Scientist: The target is the NIF system FeS cluster assembly NifU C-terminal domain-containing protein from the FCB group.

Target sequence: MSLEEKVEKALETVRPYLKADGGDVKVIEITEDGIVKVEMIGACGSCSISPITLKTGIEQAILSHVSEIKSVVAINLAEIKERNGLSDNFCGTVKKS

Starting nanobody, numbered sequentially: ELQLVESGGGLVQAGGSLTVSCAASGRGSSKAPMGWSRQAPGKERELVAVISNDGVANYADTVKGRFTISRDNAKNTLYLQMNSLKPEDTAMYYCAAPRPYGFRFEYWGQGTQVTVSG

Predicted complex (target, then binder):
Amino acid sequence: MSLEEKVEKALETVRPYLKADGGDVKVIEITEDGIVKVEMIGACGSCSISPITLKTGIEQAILSHVSEIKSVVAINLAEIKERNGLSDNFCGTVKKS
Amino acid sequence: ELQLVESGGGLVQAGGSLTVSCAASGRGSSKAPMGWSRQAPGKERELVAVISNDGVANYADTVKGRFTISRDNAKNTLYLQMNSLKPEDTAMYYCAAPRPYGFRFEYWGQGTQVTVSG
Repeated sequence: MSLEEKVEKALETVRPYLKADGGDVKVIEITEDGIVKVEMIGACGSCSISPITLKTGIEQAILSHVSEIKSVVAINLAEIKERNGLSDNFCGTVKKS
Repeated sequence: ELQLVESGGGLVQAGGSLTVSCAASGRGSSKAPMGWSRQAPGKERELVAVISNDGVANYADTVKGRFTISRDNAKNTLYLQMNSLKPEDTAMYYCAAPRPYGFRFEYWGQGTQVTVSG
């Protein structure tokens, strides 16, 4: 199984949950030194995942399943932060479960 | 059901340090990230730090290099160590979690107040 196939397989374990939360991810490049470059895709609308949370979840999925990968970089993180603002991504009611 | 209880807040002088804690109970293991947010009076709530179940951490630019998020999975406890505190860090600090297997934060505790004087 190629490194690219391993990374895509890892992402499929979380992609349904990303889509349910209004997000998605596209792999752009996997470097020889073990960096996965991704483009984060967010939902349009009144409620979205925080860019930091989205990146963290994608990063964990890849790192936990593919030992060859050292880190994950979201190539569009700065653009998303600038366009969407940083603090507006909290949605839903406050719940104590 | 998940319960989140923050503690450790207080008054601290500018330049000082403080660690806040969040005890999580009532839910089995989760691979979802957890985080800290804050809300200053009259301002919108902002997410300051997120950590994955296995320790991958990411920070808002406003706190990067000064704050450290960590978790102790054996104790079900989340920590935020805050160094080089500034008056603008004054806020109610909330521990946050998503629904099971989710990434969007939908649950918060009652918060713990951090006040930075000077």

All structures and binding effects here are predictions, not measurements.

What happens with Y to M at position 101 and E to S at position 106, in the binder's CDR3?

Colleague: The pair is predicted to diminish binding. Neither design is placed reliably on the target, so contacts cannot explain why.

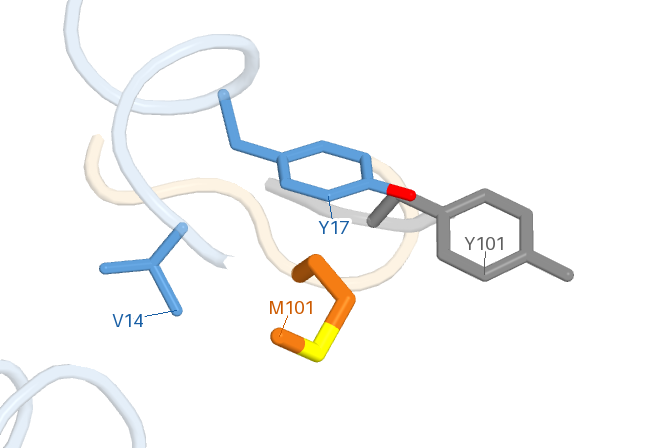
Y to M at position 101 near target V14 and Y17, with the old side chain gray, the new orange and target residues blue. Throughout, dashed lines are the polar contacts of just the one model drawn; the text goes by what most predictions agree on, which may be fewer bonds.

Scientist: And R to Y at position 104 with Y to L at position 107, also in CDR3?

Colleague: These too are predicted to diminish binding, with no dependable pose to interpret.

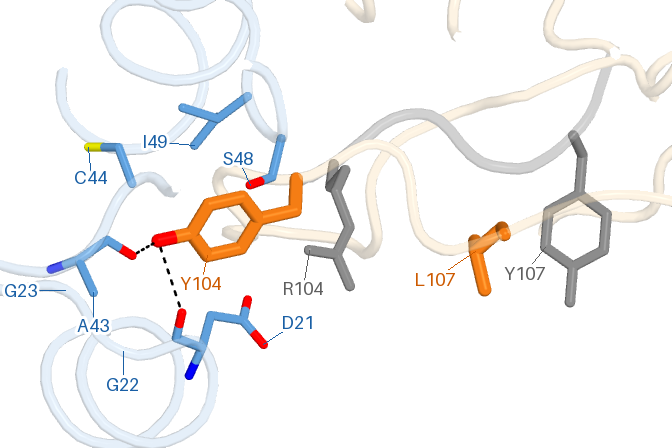
Substitutions at 104 and 107 near target D21, C44 and I49.

Scientist: Next comes V to M at position 56 in CDR2, with G to R at 102, F to N at 103 and F to S at 105.

Colleague: Predicted binding diminishes. Two aromatic rings go, but the placement remains too uncertain to blame them.

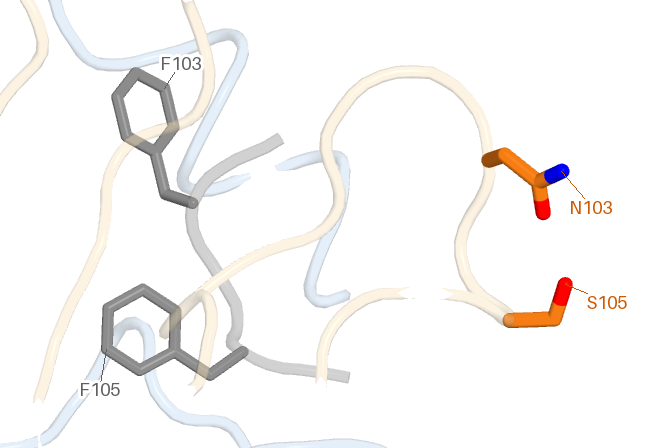
Substitutions at 103 and 105, with the binders overlaid.

Scientist: What about D to R at position 54, in CDR2?

Colleague: This charge reversal is predicted to diminish binding, again without a trustworthy pose. The starting design remains the parent.

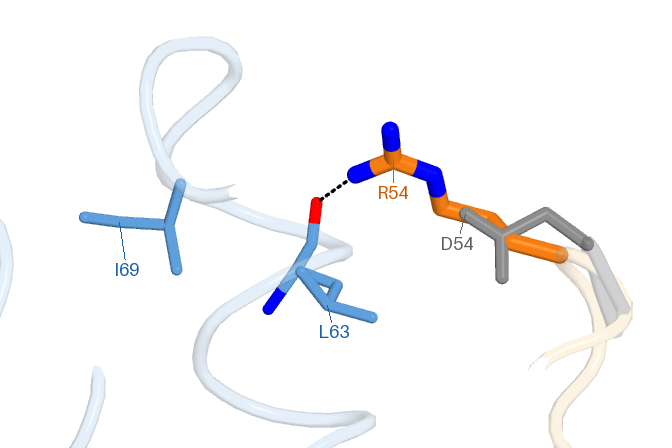
D to R at position 54, overlaid near target L63 and I69.

Scientist: Suppose that substitution joins Y to G at position 101, F to Y at 105 and E to S at 106?

Colleague: Together they are predicted to boost binding, and this mutant becomes the parent. A credible pose emerges, with the backbone of binder R54 hydrogen-bonding to target Q60. Binder Y105 hydrogen-bonds to target T53 and rests against T53 and F90, while G101 and S106 only graze the target. Tyrosine's added hydroxyl may help, but no single substitution can take the credit.

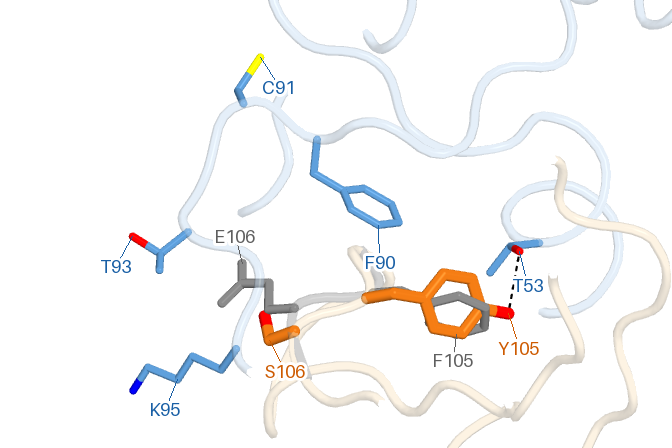
Substitutions at 105 and 106 near target T53, F90 and K95.

Scientist: Now take N to T at position 58, R to Y at 99, F to K at 103 and Y to S at 105.

Colleague: In the parent, CDR2's N58 hydrogen-bonds to target K55, T56 and E59. In CDR3, R99 forms a salt bridge with target D21, F103 nestles against target Y17, L18, T53 and G57, and Y105 holds target T53. The mutant is predicted to diminish binding sharply and has no reliable pose, probably because several polar and aromatic anchors vanish together.

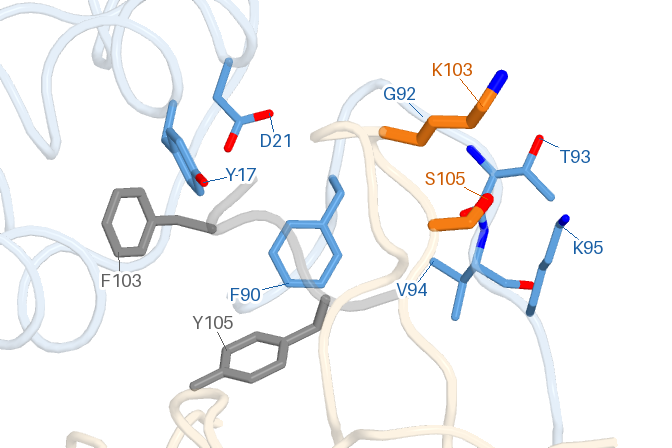
Substitutions at 103 and 105, overlaid near target Y17, D21 and F90.

Scientist: How about R to H at position 104? That arginine lies against target C47 and F90, hydrogen-bonds to C47's backbone, and bonds to target D21 through its own backbone.

Colleague: Histidine is predicted to diminish binding, and the placement becomes uncertain. Shorter and mostly neutral, it may lack the reach and charge that suit a site beside an aspartate.

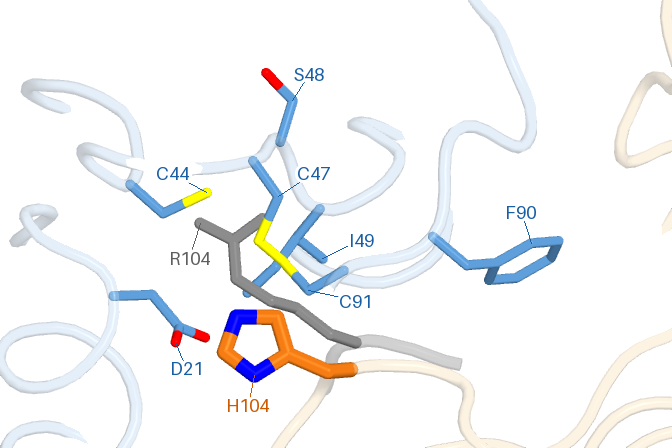
R to H at position 104 near target D21, C47 and F90.

Scientist: In CDR1, K31 just brushes target Q60. What does K to I at position 31 do?

Colleague: It is predicted to boost binding greatly and is carried forward. I31 sits against target V14 and Y17, a hydrophobic patch that plausibly suits a branched, uncharged side chain. Elsewhere, binder F103 gains contact with target I49 and binder R99 bonds to the backbone of target A20, though framework packing against target D88 is lost.

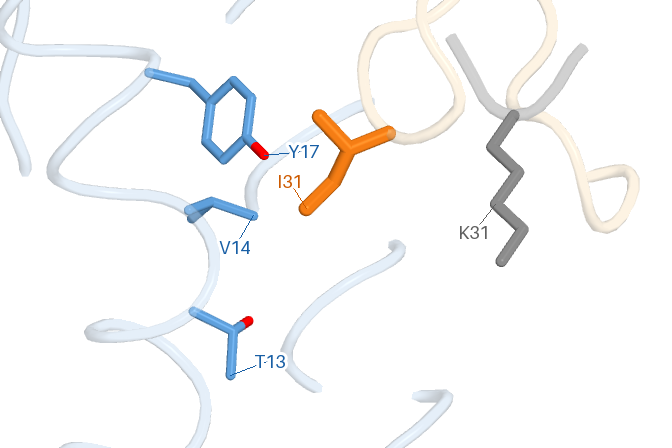
K to I at position 31, overlaid near target T13, V14 and Y17.

Scientist: Then I to F at position 31, on that patch, with G to W at position 101, which skims target Y17 and A20?

Colleague: Predicted binding diminishes steeply. Both rings reach target Y17, and F31 also meets target T13, but the pose shifts and binder D61 loses its salt bridge to target K81. The combined bulk may push the binder out of place.

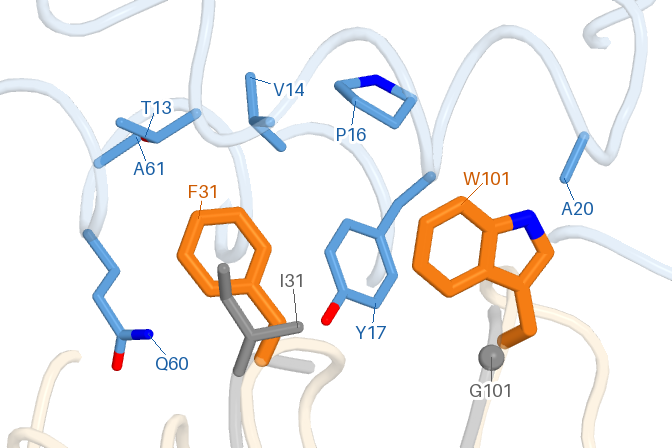
Substitutions at 31 and 101 near target T13, Y17 and A20.

Scientist: Consider V to I at position 50, S to A at 52 and Y to F at 59, all in CDR2, plus G to P at 102.

Colleague: Binder V50 contacts target I52, T53 and T56, binder S52 hydrogen-bonds to target Q60, and the other two make glancing contact. This set is predicted to diminish binding greatly, leaving no settled pose. Losing serine's hydroxyl or constraining CDR3 with proline could be responsible.

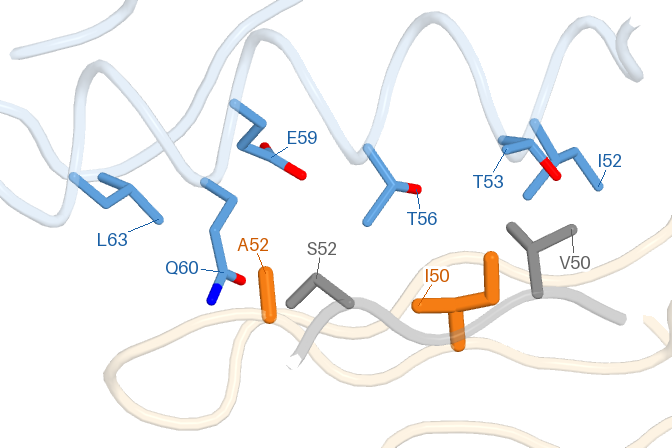
Substitutions at 50 and 52 near target I52, T56 and Q60.

Scientist: What of P to K at position 33, G to N at 102, F to A at 103 and R to K at 104?

Colleague: CDR1's P33 fits against target T53, T56 and G57, while the CDR3 trio touches target residues including Y17, L18, D21 and I49. The changes are predicted to diminish binding severely. No convincing pose remains, perhaps because alanine strips away hydrophobic packing while lysine crowds position 33.

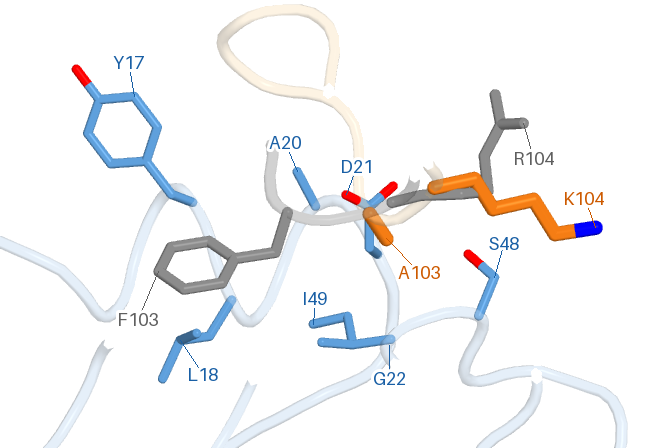
Substitutions at 103 and 104, overlaid near target Y17, L18 and D21.

Scientist: And I to M at position 31 with Y to H at position 105? The isoleucine contacts target V14 and Y17, the tyrosine target T53.

Colleague: Binding is predicted to diminish markedly, with the binder's placement unresolved. Flexible methionine and smaller histidine may each fit less snugly, but their effects cannot be separated.

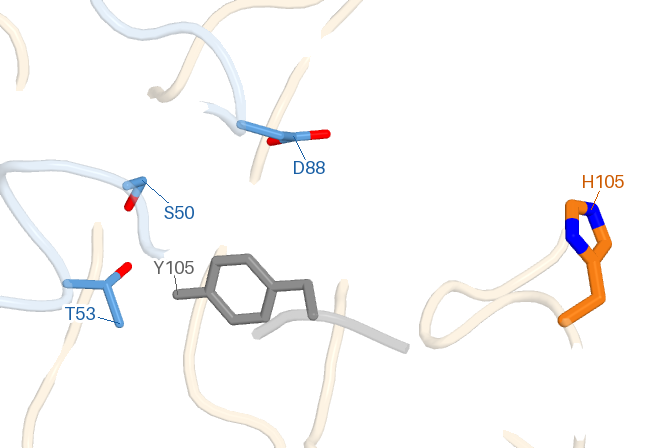
Y to H at position 105, overlaid near target S50, T53 and D88.

Scientist: What about P to F at position 33, where proline meets target T53, T56 and G57?

Colleague: That alone is predicted to diminish binding greatly. Phenylalanine keeps only T53, binder I31 loses target Y17, and binder N58 loses its bond to target E59. This close approach to the helix probably needs a compact residue.

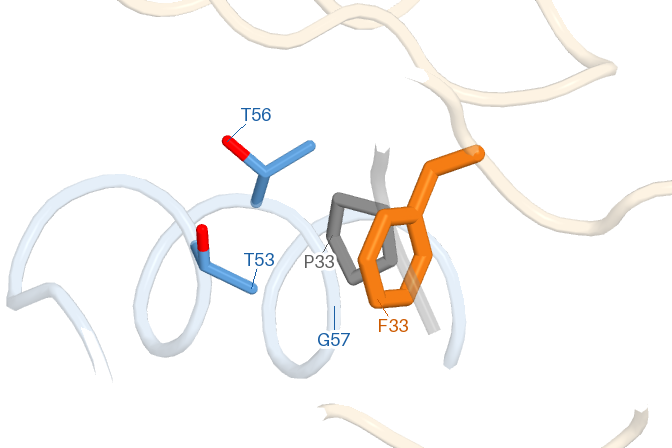
P to F at position 33 near target T53, T56 and G57.

Scientist: Next is V to Y at position 56 with G to S at position 102. The valine touches target T56, E59 and Q60, and the glycine grazes target Y17 and D21.

Colleague: The pair is predicted to boost binding, giving a new parent. Y56 lies against target Q60 and L63, and S102 hydrogen-bonds to target D21. Binder R104 replaces R99 as D21's salt-bridge partner, and the backbone of binder S30 bonds to target Q60. Both the broad ring and serine's hydroxyl may contribute.

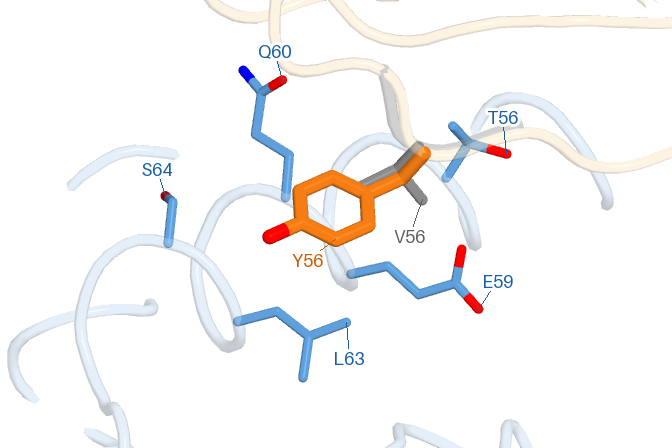
V to Y at position 56 near target Q60 and L63.

Scientist: How about A to K at position 32, P to F at 33, R to L at 54 and Y to R at 56?

Colleague: In that order, the old residues touch target Y17; T53, T56 and G57; Q60 and S64; and Q60 and L63. Predicted binding diminishes sharply. Although K32 hydrogen-bonds to target Y17 and R56 forms a salt bridge with target E59, binder S30 and N53 lose their backbone bonds to target Q60. F33 is a likely culprit, given its effect alone.

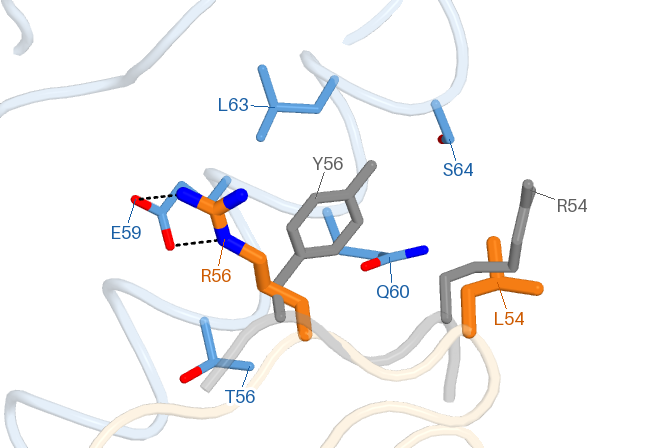
Substitutions at 54 and 56 near target E59, Q60 and S64.

Scientist: And A to Q at position 32 with G to F at position 101? The alanine rests on target Y17, which the glycine only brushes.

Colleague: They are predicted to diminish binding substantially. F101 reaches target Y17, but Q32 makes no lasting contact and binder S30 loses its bond to target Q60. Small residues may let these loops sit closer.

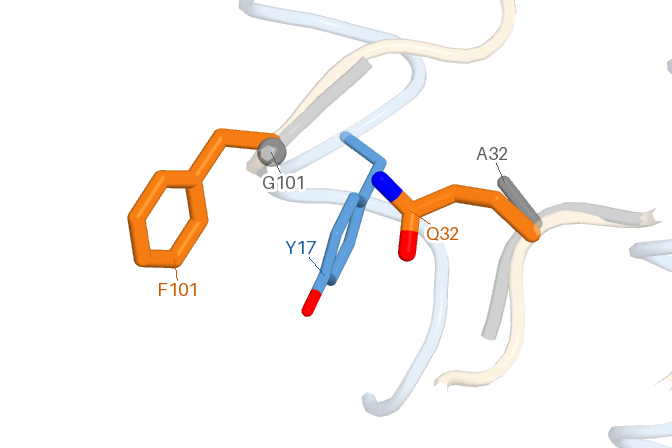
Substitutions at 32 and 101 near target Y17.

Scientist: What does G to Y at position 55 do? That CDR2 glycine has no stable target contact.

Colleague: It is predicted to diminish binding. Tyrosine finds no steady partner either, and target Q60 gains a hydrogen bond with binder N53 while losing the one with S30. The contacts offer no clear explanation.

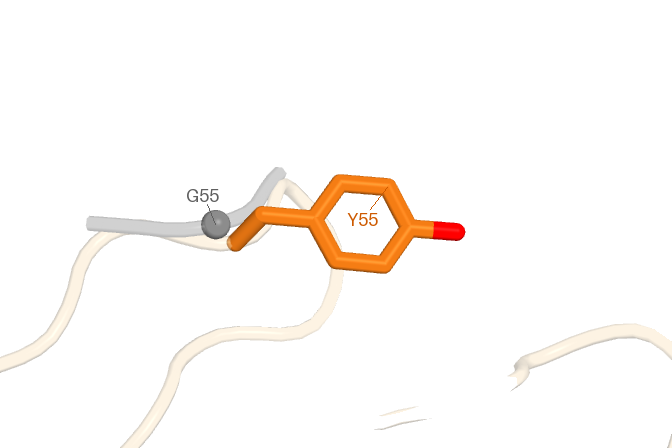
G to Y at position 55.

Scientist: Take R to K at position 54, G to R at 55, Y to L at 56 and Y to L at 105.

Colleague: Binder R54 and Y56 cover target Q60, L63 and S64, G55 is free, and Y105 holds target T53 and F90. This mutant is predicted to diminish binding. K54 and L56 still contact the helix, but R55 and L105 hardly reach the target. Lost hydrogen bonds to target T53, K55 and Q60 may explain the decline.

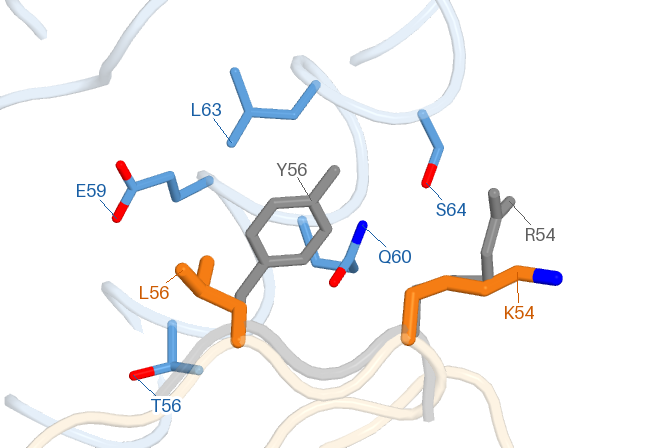
Substitutions at 54 and 56 near target T56, E59 and Q60.

Scientist: Which design comes out best?

Colleague: The parent carrying I31, R54, Y56, G101, S102, Y105 and S106. Its predicted binding is far better than the start's, with moderate confidence in the interface.

Its sequence is: ELQLVESGGGLVQAGGSLTVSCAASGRGSSIAPMGWSRQAPGKERELVAVISNRGYANYADTVKGRFTISRDNAKNTLYLQMNSLKPEDTAMYYCAAPRPGSFRYSYWGQGTQVTVSG

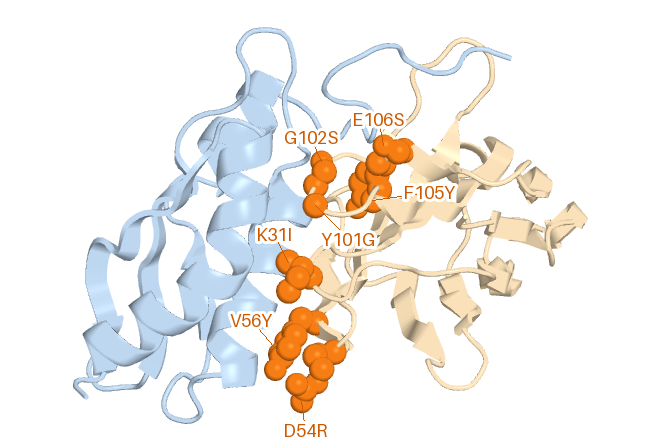
The final complex, with the target pale blue, the binder pale orange and substituted side chains as orange spheres.

Scientist: So what does this target want from a binder?

Colleague: The predictions favor hydrophobic packing around target Y17, from binder I31 and F103, and compact P33 against target T53, T56 and G57. They favor tyrosines at binder position 56, over target Q60 and L63, and at 105, beside target T53 and F90. Polar partners complete the fit: binder S102 and R104 for target D21, binder S52 and loop backbones for target Q60, and binder N58 for target K55, T56 and E59.

They disfavor bulk at binder position 33, tyrosine at 55 and histidine at 104. Less certainly, since those substitutions come in groups, they disfavor enlarging 32 or 101 and removing the ring at 103 or 105.